Editing a nanobody against a DUF952 protein

The starting design is a 124-residue nanobody that sits against its target, a DUF952 domain-containing protein from Bacteroidota, mainly through CDR2 and CDR3. The structures and outcomes here are all computer predictions of binding, with nothing measured in the lab.

Target: MIYHLISEAAWNKQIHERVLKVPSLEVEGFIHCCTQQQIEGVLSRYFKGQTDLLVLAIDEHKLEAELRLEKSTNDELFPHVYGAINKGAILSVNRVGKQN

Starting nanobody: QVQLQESGGGLVQAGESLRLSCAASGGTISTYALGWFRQAPGKEREFVASISASGLWTYAMDFVKGRFTISRDNSKNTLYLQMNSLKPEDTAVYYCAAQRGKALVLEESSVDYWGQGTQVTVSS

Structure prediction before any mutation:
């Protein structure tokens, strides 16, 4: 299981699309994902102060695009998806809350 | 080793509220992501909600959106679940779970410690 963090607004713009695309796909060539143990770190580094965030739970065995584990932040291996994410690989879409 | 014990379950009518507690003993849970799972009769145990070890982030399944609030108090070594607007489909045994590290979404196979469960029954 891998995870992708996205704003509710960005998700809703694509709610009816067969695949999910995000800006990093055009700019970097892949979509940033994280493992279960990396979620809080990603939230704290990149999403602090943001509201209305969603976590997409993705079954990597159902991905149509290539998945690579590559070094990134803190020399950790992060899952990168080299292509759009097919909606059939997304098992759940749930809200992240922020405590005071 | 950490031991988890749930309390606060019971029988309530639809639309009422309950507050579940999960007290930890035998060690501190301050470095653990904490969460609640539930298991209805004849169904598999399912994730409900979680809170990160830092306490900054929460995560909840869509079926409890806006009705359940998870919180933690590290000074009391305790996890809470405030359940409002209860429905008959919320009837289940509720389990406290702890997973070491920086997880937010708890995966059942990765949980380090489980509670014994507390029954919540919601009548129509």
């Amino acid at each position: 299981m891998i995870y992708h963090l996205i704003s509710e607004a960005a998700w809703n713009k694509q709610i009816h699309e067969r695949v999910l695309k995000v800006p990093s796909l055009e700019v970097e060539g892949f979509i940033h994902c994280c493992t279960q143990q990396q979620i809080e770190g990603v939230l704290s580094r990149y999403f602090k102060g943001q509201t209305d965030l969603l976590v997409l739970a993705i079954d990597e065995h159902k991905l149509e695009a290539e998945l690579r584990l590559e070094k990134s932040t803190n020399d950790e291996l992060f899952p990168h998806v080299y292509g759009a994410i097919n909606k059939g690989a997304i098992l759940s879409v749930n809200r992240v809350g922020k405590q005071n | 080793q950490v031991q988890l014990q749930e309390s606060g379950g019971g029988l309530v009518q639809a639309g009422e509220s309950l507050r579940l507690s999960c007290a930890a003993s035998g060690g501190t849970i301050s470095t653990y992501a904490l969460g609640w799972f539930r298991q209805a009769p004849g169904k598999e145990r399912e994730f409900v909600a979680s809170i990160s070890a830092s306490g900054l982030w929460t995560y909840a399944m869509d079926f409890v959106k806006g009705r359940f609030t998870i919180s933690r108090d590290n000074s009391k070594n305790t996890l809470y679940l405030q359940m409002n607007s209860l429905k008959p489909e919320d009837t289940a045994v509720y389990y406290c779970a702890a997973q070491r590290g920086k997880a937010l979404v708890l995966e059942e196979s990765s949980v380090d410690y489980w509670g014994q469960g507390t029954q919540v029954t919601v009548s129509s």

Numbering runs sequentially along each chain, not by an antibody scheme. The binder's CDR2 pairs backbone to backbone with the target's G97 and Q99, while its W57 lies among target residues E40, L43, K48, V96 and K98. CDR3 rests on the target's Y3 and helical Q36, Q37 and I39. Each candidate edits the baseline, the best design so far, and is compared with it.

1. The first edit is G to L at position 55 in CDR2, where the glycine only grazes the target's Q99. It is predicted to be deleterious and is dropped. The model cannot place this candidate with confidence; perhaps the loop needs a backbone shape that leucine adopts less easily.

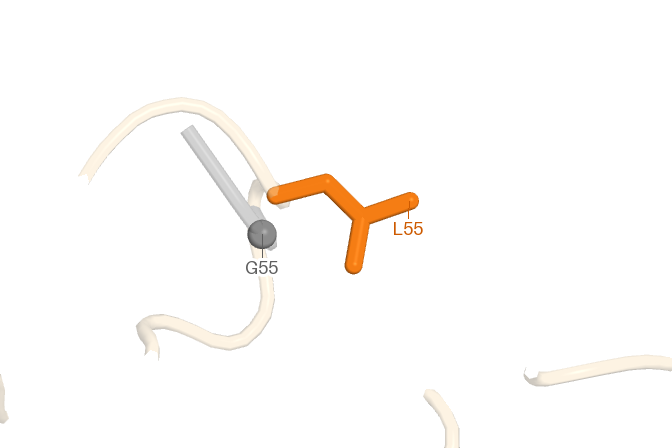
G to L at position 55, old side chain in gray and new in orange, with no target residue (blue in these close-ups) near enough to draw. Only one of the repeated predictions is pictured each time, with dashes for its possible hydrogen bonds; the description keeps to bonds found in a majority of the models.

2. Next is Y to F at position 59 in CDR2. The tyrosine lies against the target's V55 and N94 and hydrogen bonds to the latter. Predicted binding is stronger, and F59 joins the baseline. The ring keeps its packing without the hydrogen bond, suggesting that these strands favor a nonpolar surface over a hydroxyl.

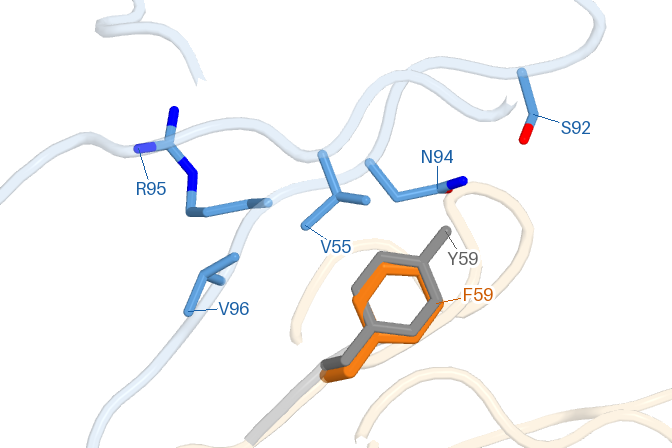
Y to F at position 59, with target residues V55, S92, N94, R95 and V96.

3. F to E at position 59 replaces the ring resting on the target's V55 and N94. The result is a large predicted loss, so F59 stays. No reliable pose emerges, plausibly because a carboxylate is costly to bury beside valine.

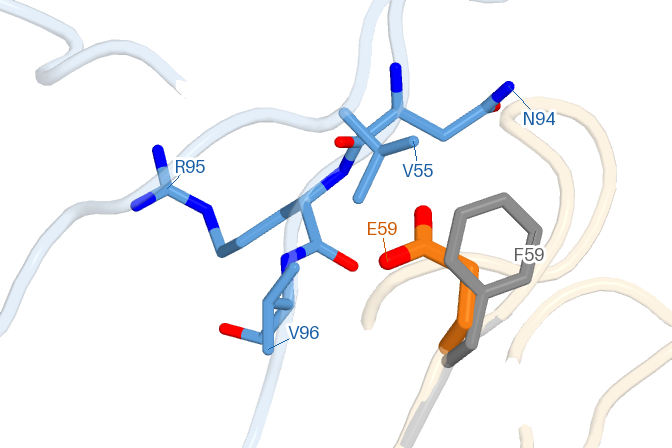
F to E at position 59, overlaid on the earlier pose, with target residues V55, N94, R95 and V96.

4. This candidate pairs S to N at position 52 in CDR2 with V to I at position 105 in CDR3. The serine hydrogen bonds to the target's E40; the valine touches target Y3 and I39, its backbone bonding to Q36. The pair is predicted to be neutral and is not kept. Both new residues preserve those contacts and I105 adds packing on the target's Q36, but the binder's S54 lets go of target E40, so the changes may cancel.

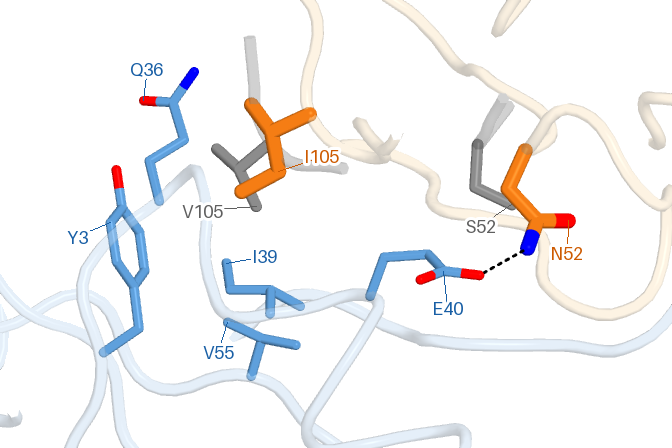
S to N at position 52 and V to I at position 105, with target residues Y3, Q36, I39, E40 and V55.

5. Within CDR2 come S to V at position 54 and T to I at position 58. The serine hydrogen bonds to the target's E40, and the threonine to the backbone of target G97. The candidate is expected to be a weaker binder and is set aside. V54 only packs on the glutamate, while I58 keeps the backbone pairing but has no hydroxyl to offer. Lost polar contacts may be responsible, though neither edit is isolated.

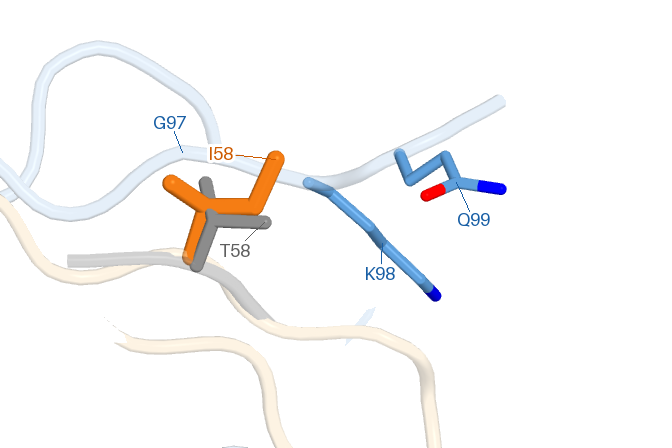
T to I at position 58, with target residues G97, K98 and Q99.

6. V to I at position 105, beside the target's Y3 and I39, comes with E to M at position 107, where the CDR3 glutamate hydrogen bonds to target Y3. Together they are expected to hurt, and the baseline stands. I105 reaches the target's V55, but M107 merely leans on target Q36. The extra packing may not repay the missing hydrogen bond.

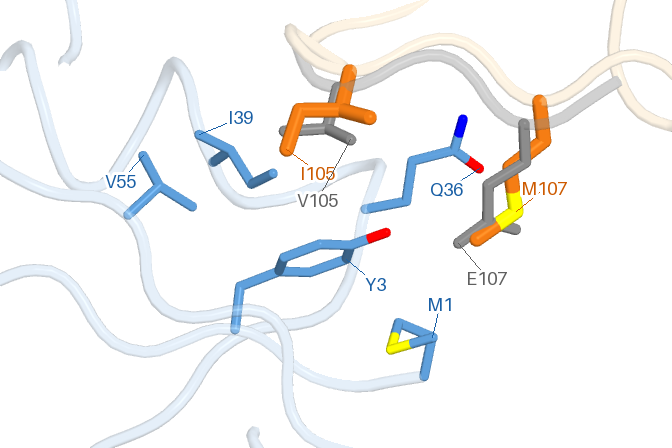
V to I at position 105 and E to M at position 107, with target residues M1, Y3, Q36, I39 and V55.

7. S to P at position 54 removes the hydrogen bonding to the target's E40, and L to F at position 104 enlarges a CDR3 side chain touching target I39. This is a predicted gain, and both edits carry forward. P54 packs on the target's E40, while F104 spans target I39 and L43 and bonds through its backbone to Q36. Better hydrophobic coverage of the helix, a stiffer CDR2, or both could explain it.

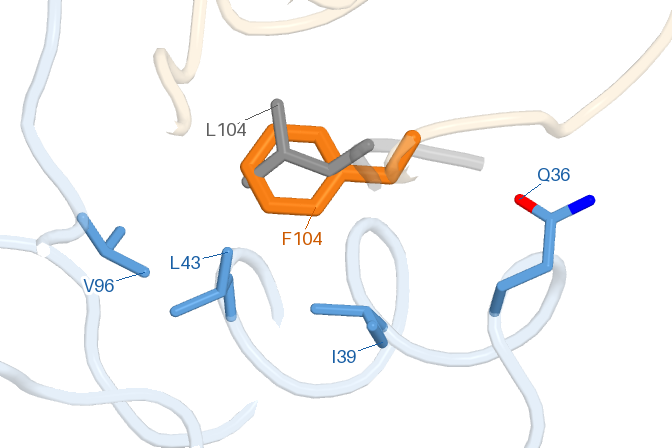
L to F at position 104, with target residues Q36, I39, L43 and V96.

8. F to L at position 104 takes the ring off the target's I39 and L43, alongside V to I at position 105, which contacts target Y3 and Q36. Predicted binding is much weaker, and neither is retained. I105 adds the target's I39 and V55, but L104 loses target L43 and the backbone bond to Q36. In this setting, that coverage seems hard to replace.

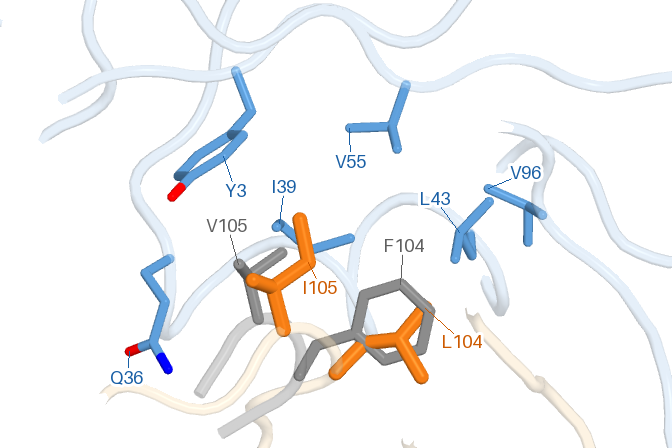
F to L at position 104 and V to I at position 105, with target residues Y3, Q36, I39, L43, V55 and V96.

9. G to D at position 55 changes a residue whose backbone now bonds to the target's K98. The edit is predicted to be deleterious, leaving glycine in place. D55 gains hydrogen bonds to target S44 and E40, but also puts its negative charge near that glutamate. Repulsion may contribute, as may the loss of the bond from the binder's F104 to target Q36.

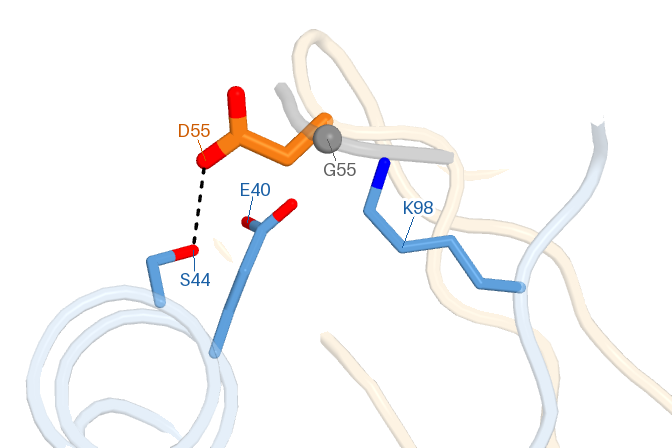
G to D at position 55, with target residues E40, S44 and K98.

10. W to R at position 57 replaces the CDR2 tryptophan that nestles among the target's L43, K48, V96 and K98 and hydrogen bonds to S44. A large predicted loss follows, so W57 remains. The pose becomes uncertain. Arginine would probably cover the nonpolar surface poorly while bringing positive charge near the lysines.

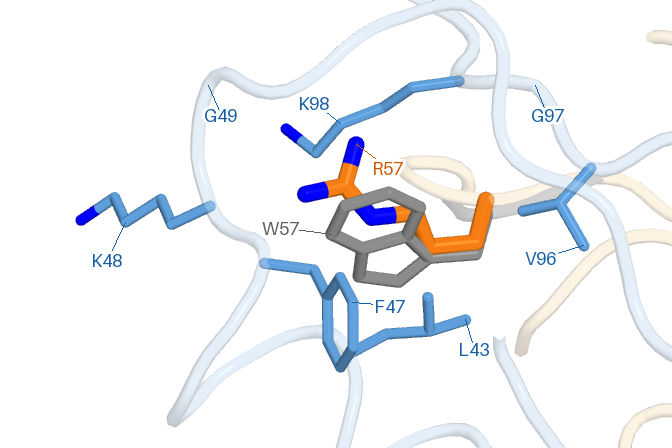
W to R at position 57, overlaid on the earlier pose, with target residues including L43, F47, K48, V96 and K98.

11. S to N at position 52 is tried alone, with the serine now hardly reaching the target's E40. It is expected to hurt badly and is discarded. N52 does hydrogen bond to the glutamate, but the binder's P54, L56 and W57 lose contacts with target E40, Q99 and S44, respectively. The new bond may come at the expense of the loop's overall fit.

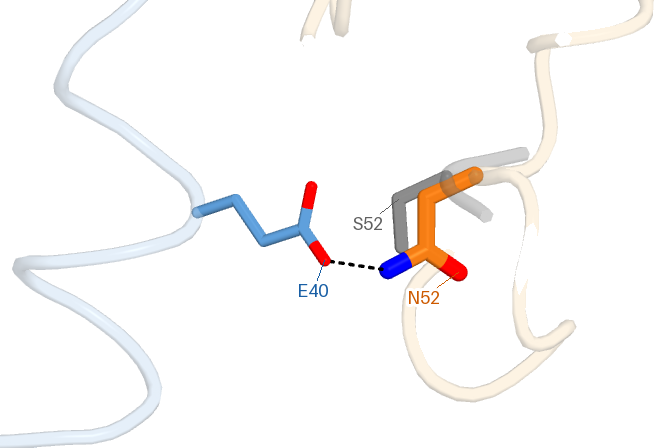
S to N at position 52, with target residue E40.

12. F to Y at position 59, on the target's V55 and N94, accompanies V to I at position 105, on target Y3 and Q36. Predicted binding weakens, and the baseline is unchanged. Y59 regains its hydrogen bond to the target's N94, while I105 packs only on target Y3. This fits the earlier preference for phenylalanine, though either edit could contribute.

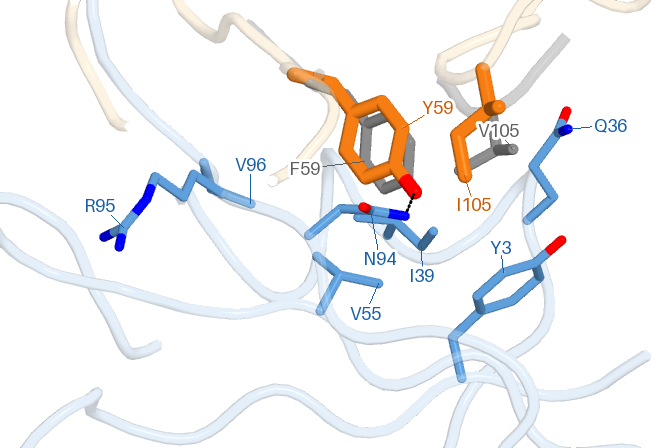
F to Y at position 59 and V to I at position 105, with target residues including Y3, Q36, I39, V55 and N94.

13. Four edits arrive together: G to D at position 55, A to D at position 103, F to L at position 104 and V to I at position 105. The glycine's backbone bonds to the target's K98, and the CDR3 alanine skims target Q36. The phenylalanine covers target I39 and L43, and the valine Y3 and Q36. The set is predicted to be beneficial and becomes the baseline. D55 bonds to the target's S44, still close to E40; D103 meets target Q37; L104 makes little contact; and I105 spans target Y3, Q36 and I39. Three of these edits appeared in predicted losses, so their effects seem to depend on context, and D103 cannot be credited alone.

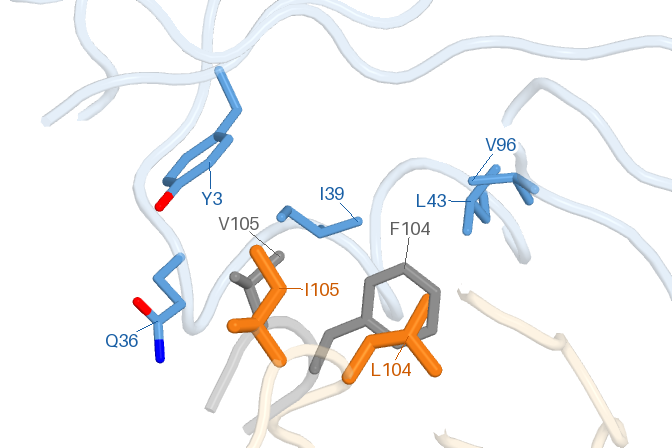
F to L at position 104 and V to I at position 105, with target residues Y3, Q36, I39, L43 and V96.

14. S to R at position 52, at the fringe of the target's E40, is combined with T to I at position 58, which bonds to target G97. The candidate is expected to be a far weaker binder and is dropped. It has no dependable pose. Arginine may be too bulky despite its complementary charge, and isoleucine again removes the threonine hydroxyl.

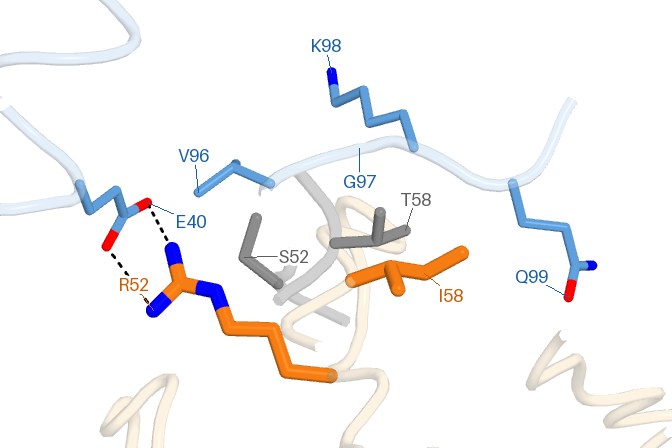
S to R at position 52 and T to I at position 58, with target residues E40, V96, G97, K98 and Q99.

15. D to Y at position 55 changes the residue bonded to the target's S44 and K98, and I to L at position 105 reshapes the one on target Y3, Q36 and I39. The outcome is a predicted loss, so neither is kept. L105 holds the same contacts, whereas Y55 scarcely engages the target. Its lost hydrogen bonds may outweigh any relief of charge repulsion.

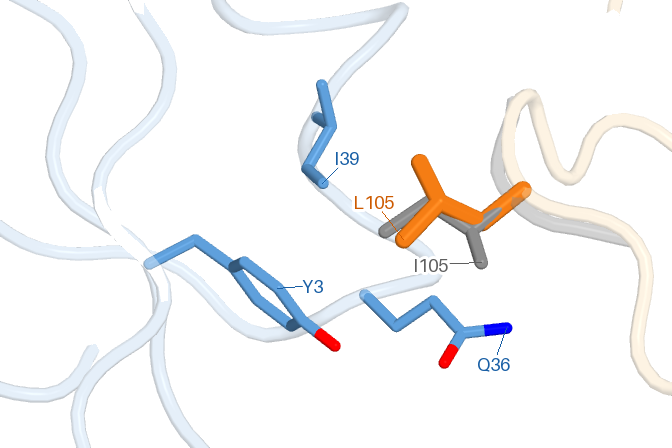
I to L at position 105, with target residues Y3, Q36 and I39.

16. F to D at position 59 removes the ring from the target's V55 and N94, while D to A at position 103 trims the side chain on target Q37. Predicted binding falls sharply, and the baseline holds. The model finds no convincing pose. This echoes glutamate at position 59, although the alanine may share responsibility.

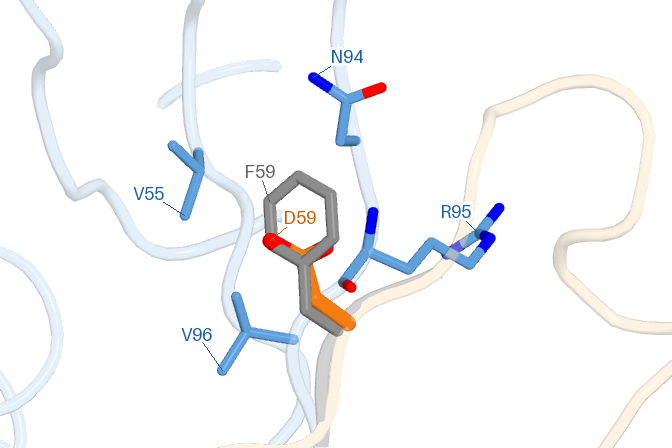
F to D at position 59, overlaid on the earlier pose, with target residues V55, N94, R95 and V96.

17. Next are L to G at position 104, only lightly touching the target's I39 and L43, and I to V at position 105, on target Y3, Q36 and I39. They are predicted to be strongly deleterious and are left behind. Placement is again uncertain. Both shed nonpolar surface, and glycine may also loosen CDR3.

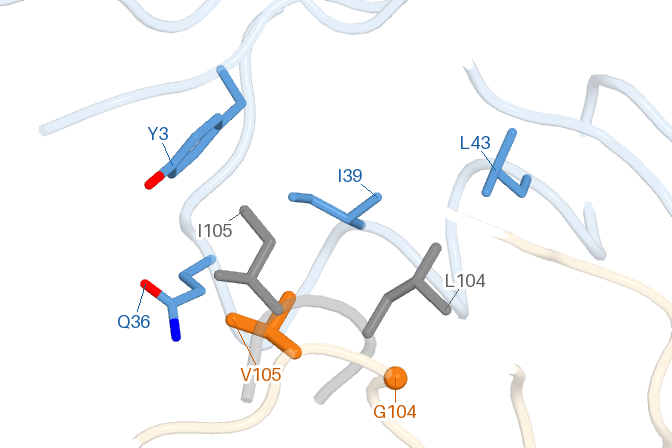
L to G at position 104 and I to V at position 105, overlaid on the earlier pose, with target residues Y3, Q36, I39 and L43.

18. T to S at position 31, a CDR1 site with no consistent target contact, joins S to N at position 52, which just brushes the target's E40. The pair is expected to help and enters the baseline. Neither residue gains contacts. Elsewhere, the binder's F59 reaches target V96 and its framework D62 engages target S92 and V93, while its W57 leaves target E40 and S44. The effect looks indirect, and the edited residues' contacts do not explain it.

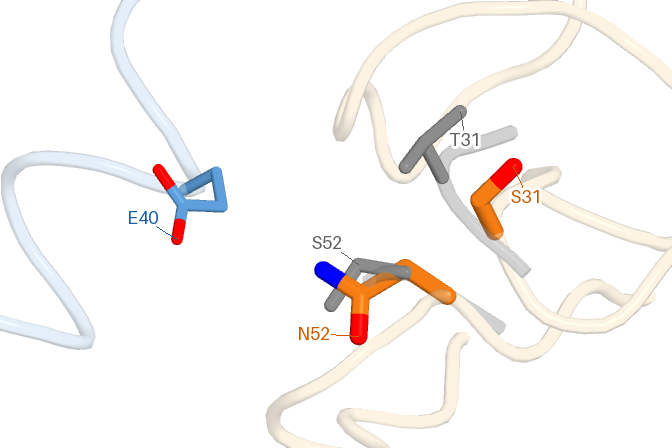
T to S at position 31 and S to N at position 52, with target residue E40.

19. This candidate combines W to V at position 57, T to Y at position 58, L to Y at position 104 and I to T at position 105. The CDR2 pair contacts the target's L43, K48 and V96 through K98; the CDR3 pair contacts target Y3, Q36, I39, E40 and L43. It is a large predicted loss and is not adopted. No trustworthy pose remains. Shrinking the tryptophan is a plausible cause, but the edits cannot be separated.

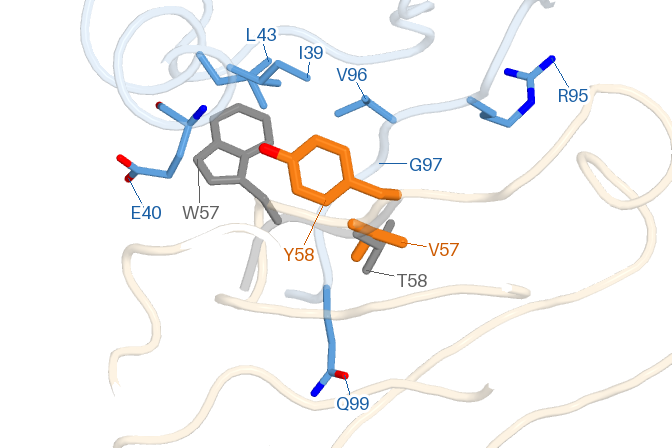
W to V at position 57 and T to Y at position 58, overlaid on the earlier pose, with target residues including L43, V96, G97 and Q99.

The best design is candidate 18, with a confidently modelled interface and much stronger predicted binding than the start. Its changed residues are S31, N52, P54, D55, F59, D103 and I105.

Final nanobody: QVQLQESGGGLVQAGESLRLSCAASGGTISSYALGWFRQAPGKEREFVASINAPDLWTFAMDFVKGRFTISRDNSKNTLYLQMNSLKPEDTAVYYCAAQRGKDLILEESSVDYWGQGTQVTVSS

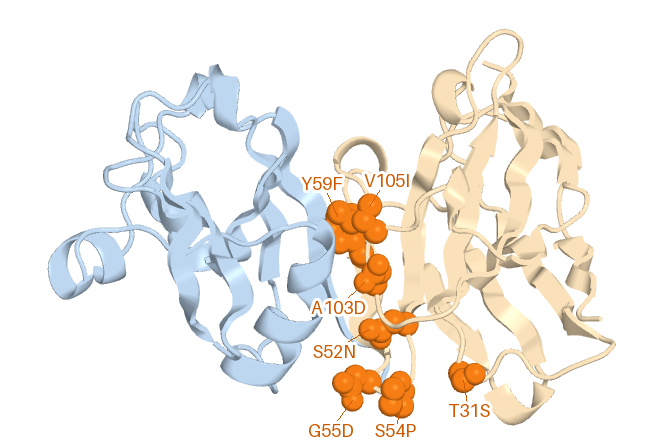
The final complex, target in pale blue and binder in pale orange, with side chains that differ from the start as orange spheres.

The predictions favor a binder that pairs its backbone with the target's R95, G97 and Q99, here through positions 60, 58 and 56, and covers the nonpolar surfaces alongside. That means tryptophan at binder position 57 against target L43, K48, V96 and K98, threonine at 58 offering its hydroxyl to target G97, and phenylalanine at 59 over target V55, N94 and V96. In CDR3, they favor leucine or phenylalanine at 104 near target L43, a branched hydrophobic residue at 105 by target Y3 and Q36, and a hydrogen-bonding glutamate at 107.

They disfavor charge at binder positions 57 and 59, bulky residues at 52 and 55, and stripping side chains from 104 and 105, although several of those edits appear only in combinations. An added hydrogen bond does not ensure a predicted gain, and the binder's N52 and D55 are favored only in particular company.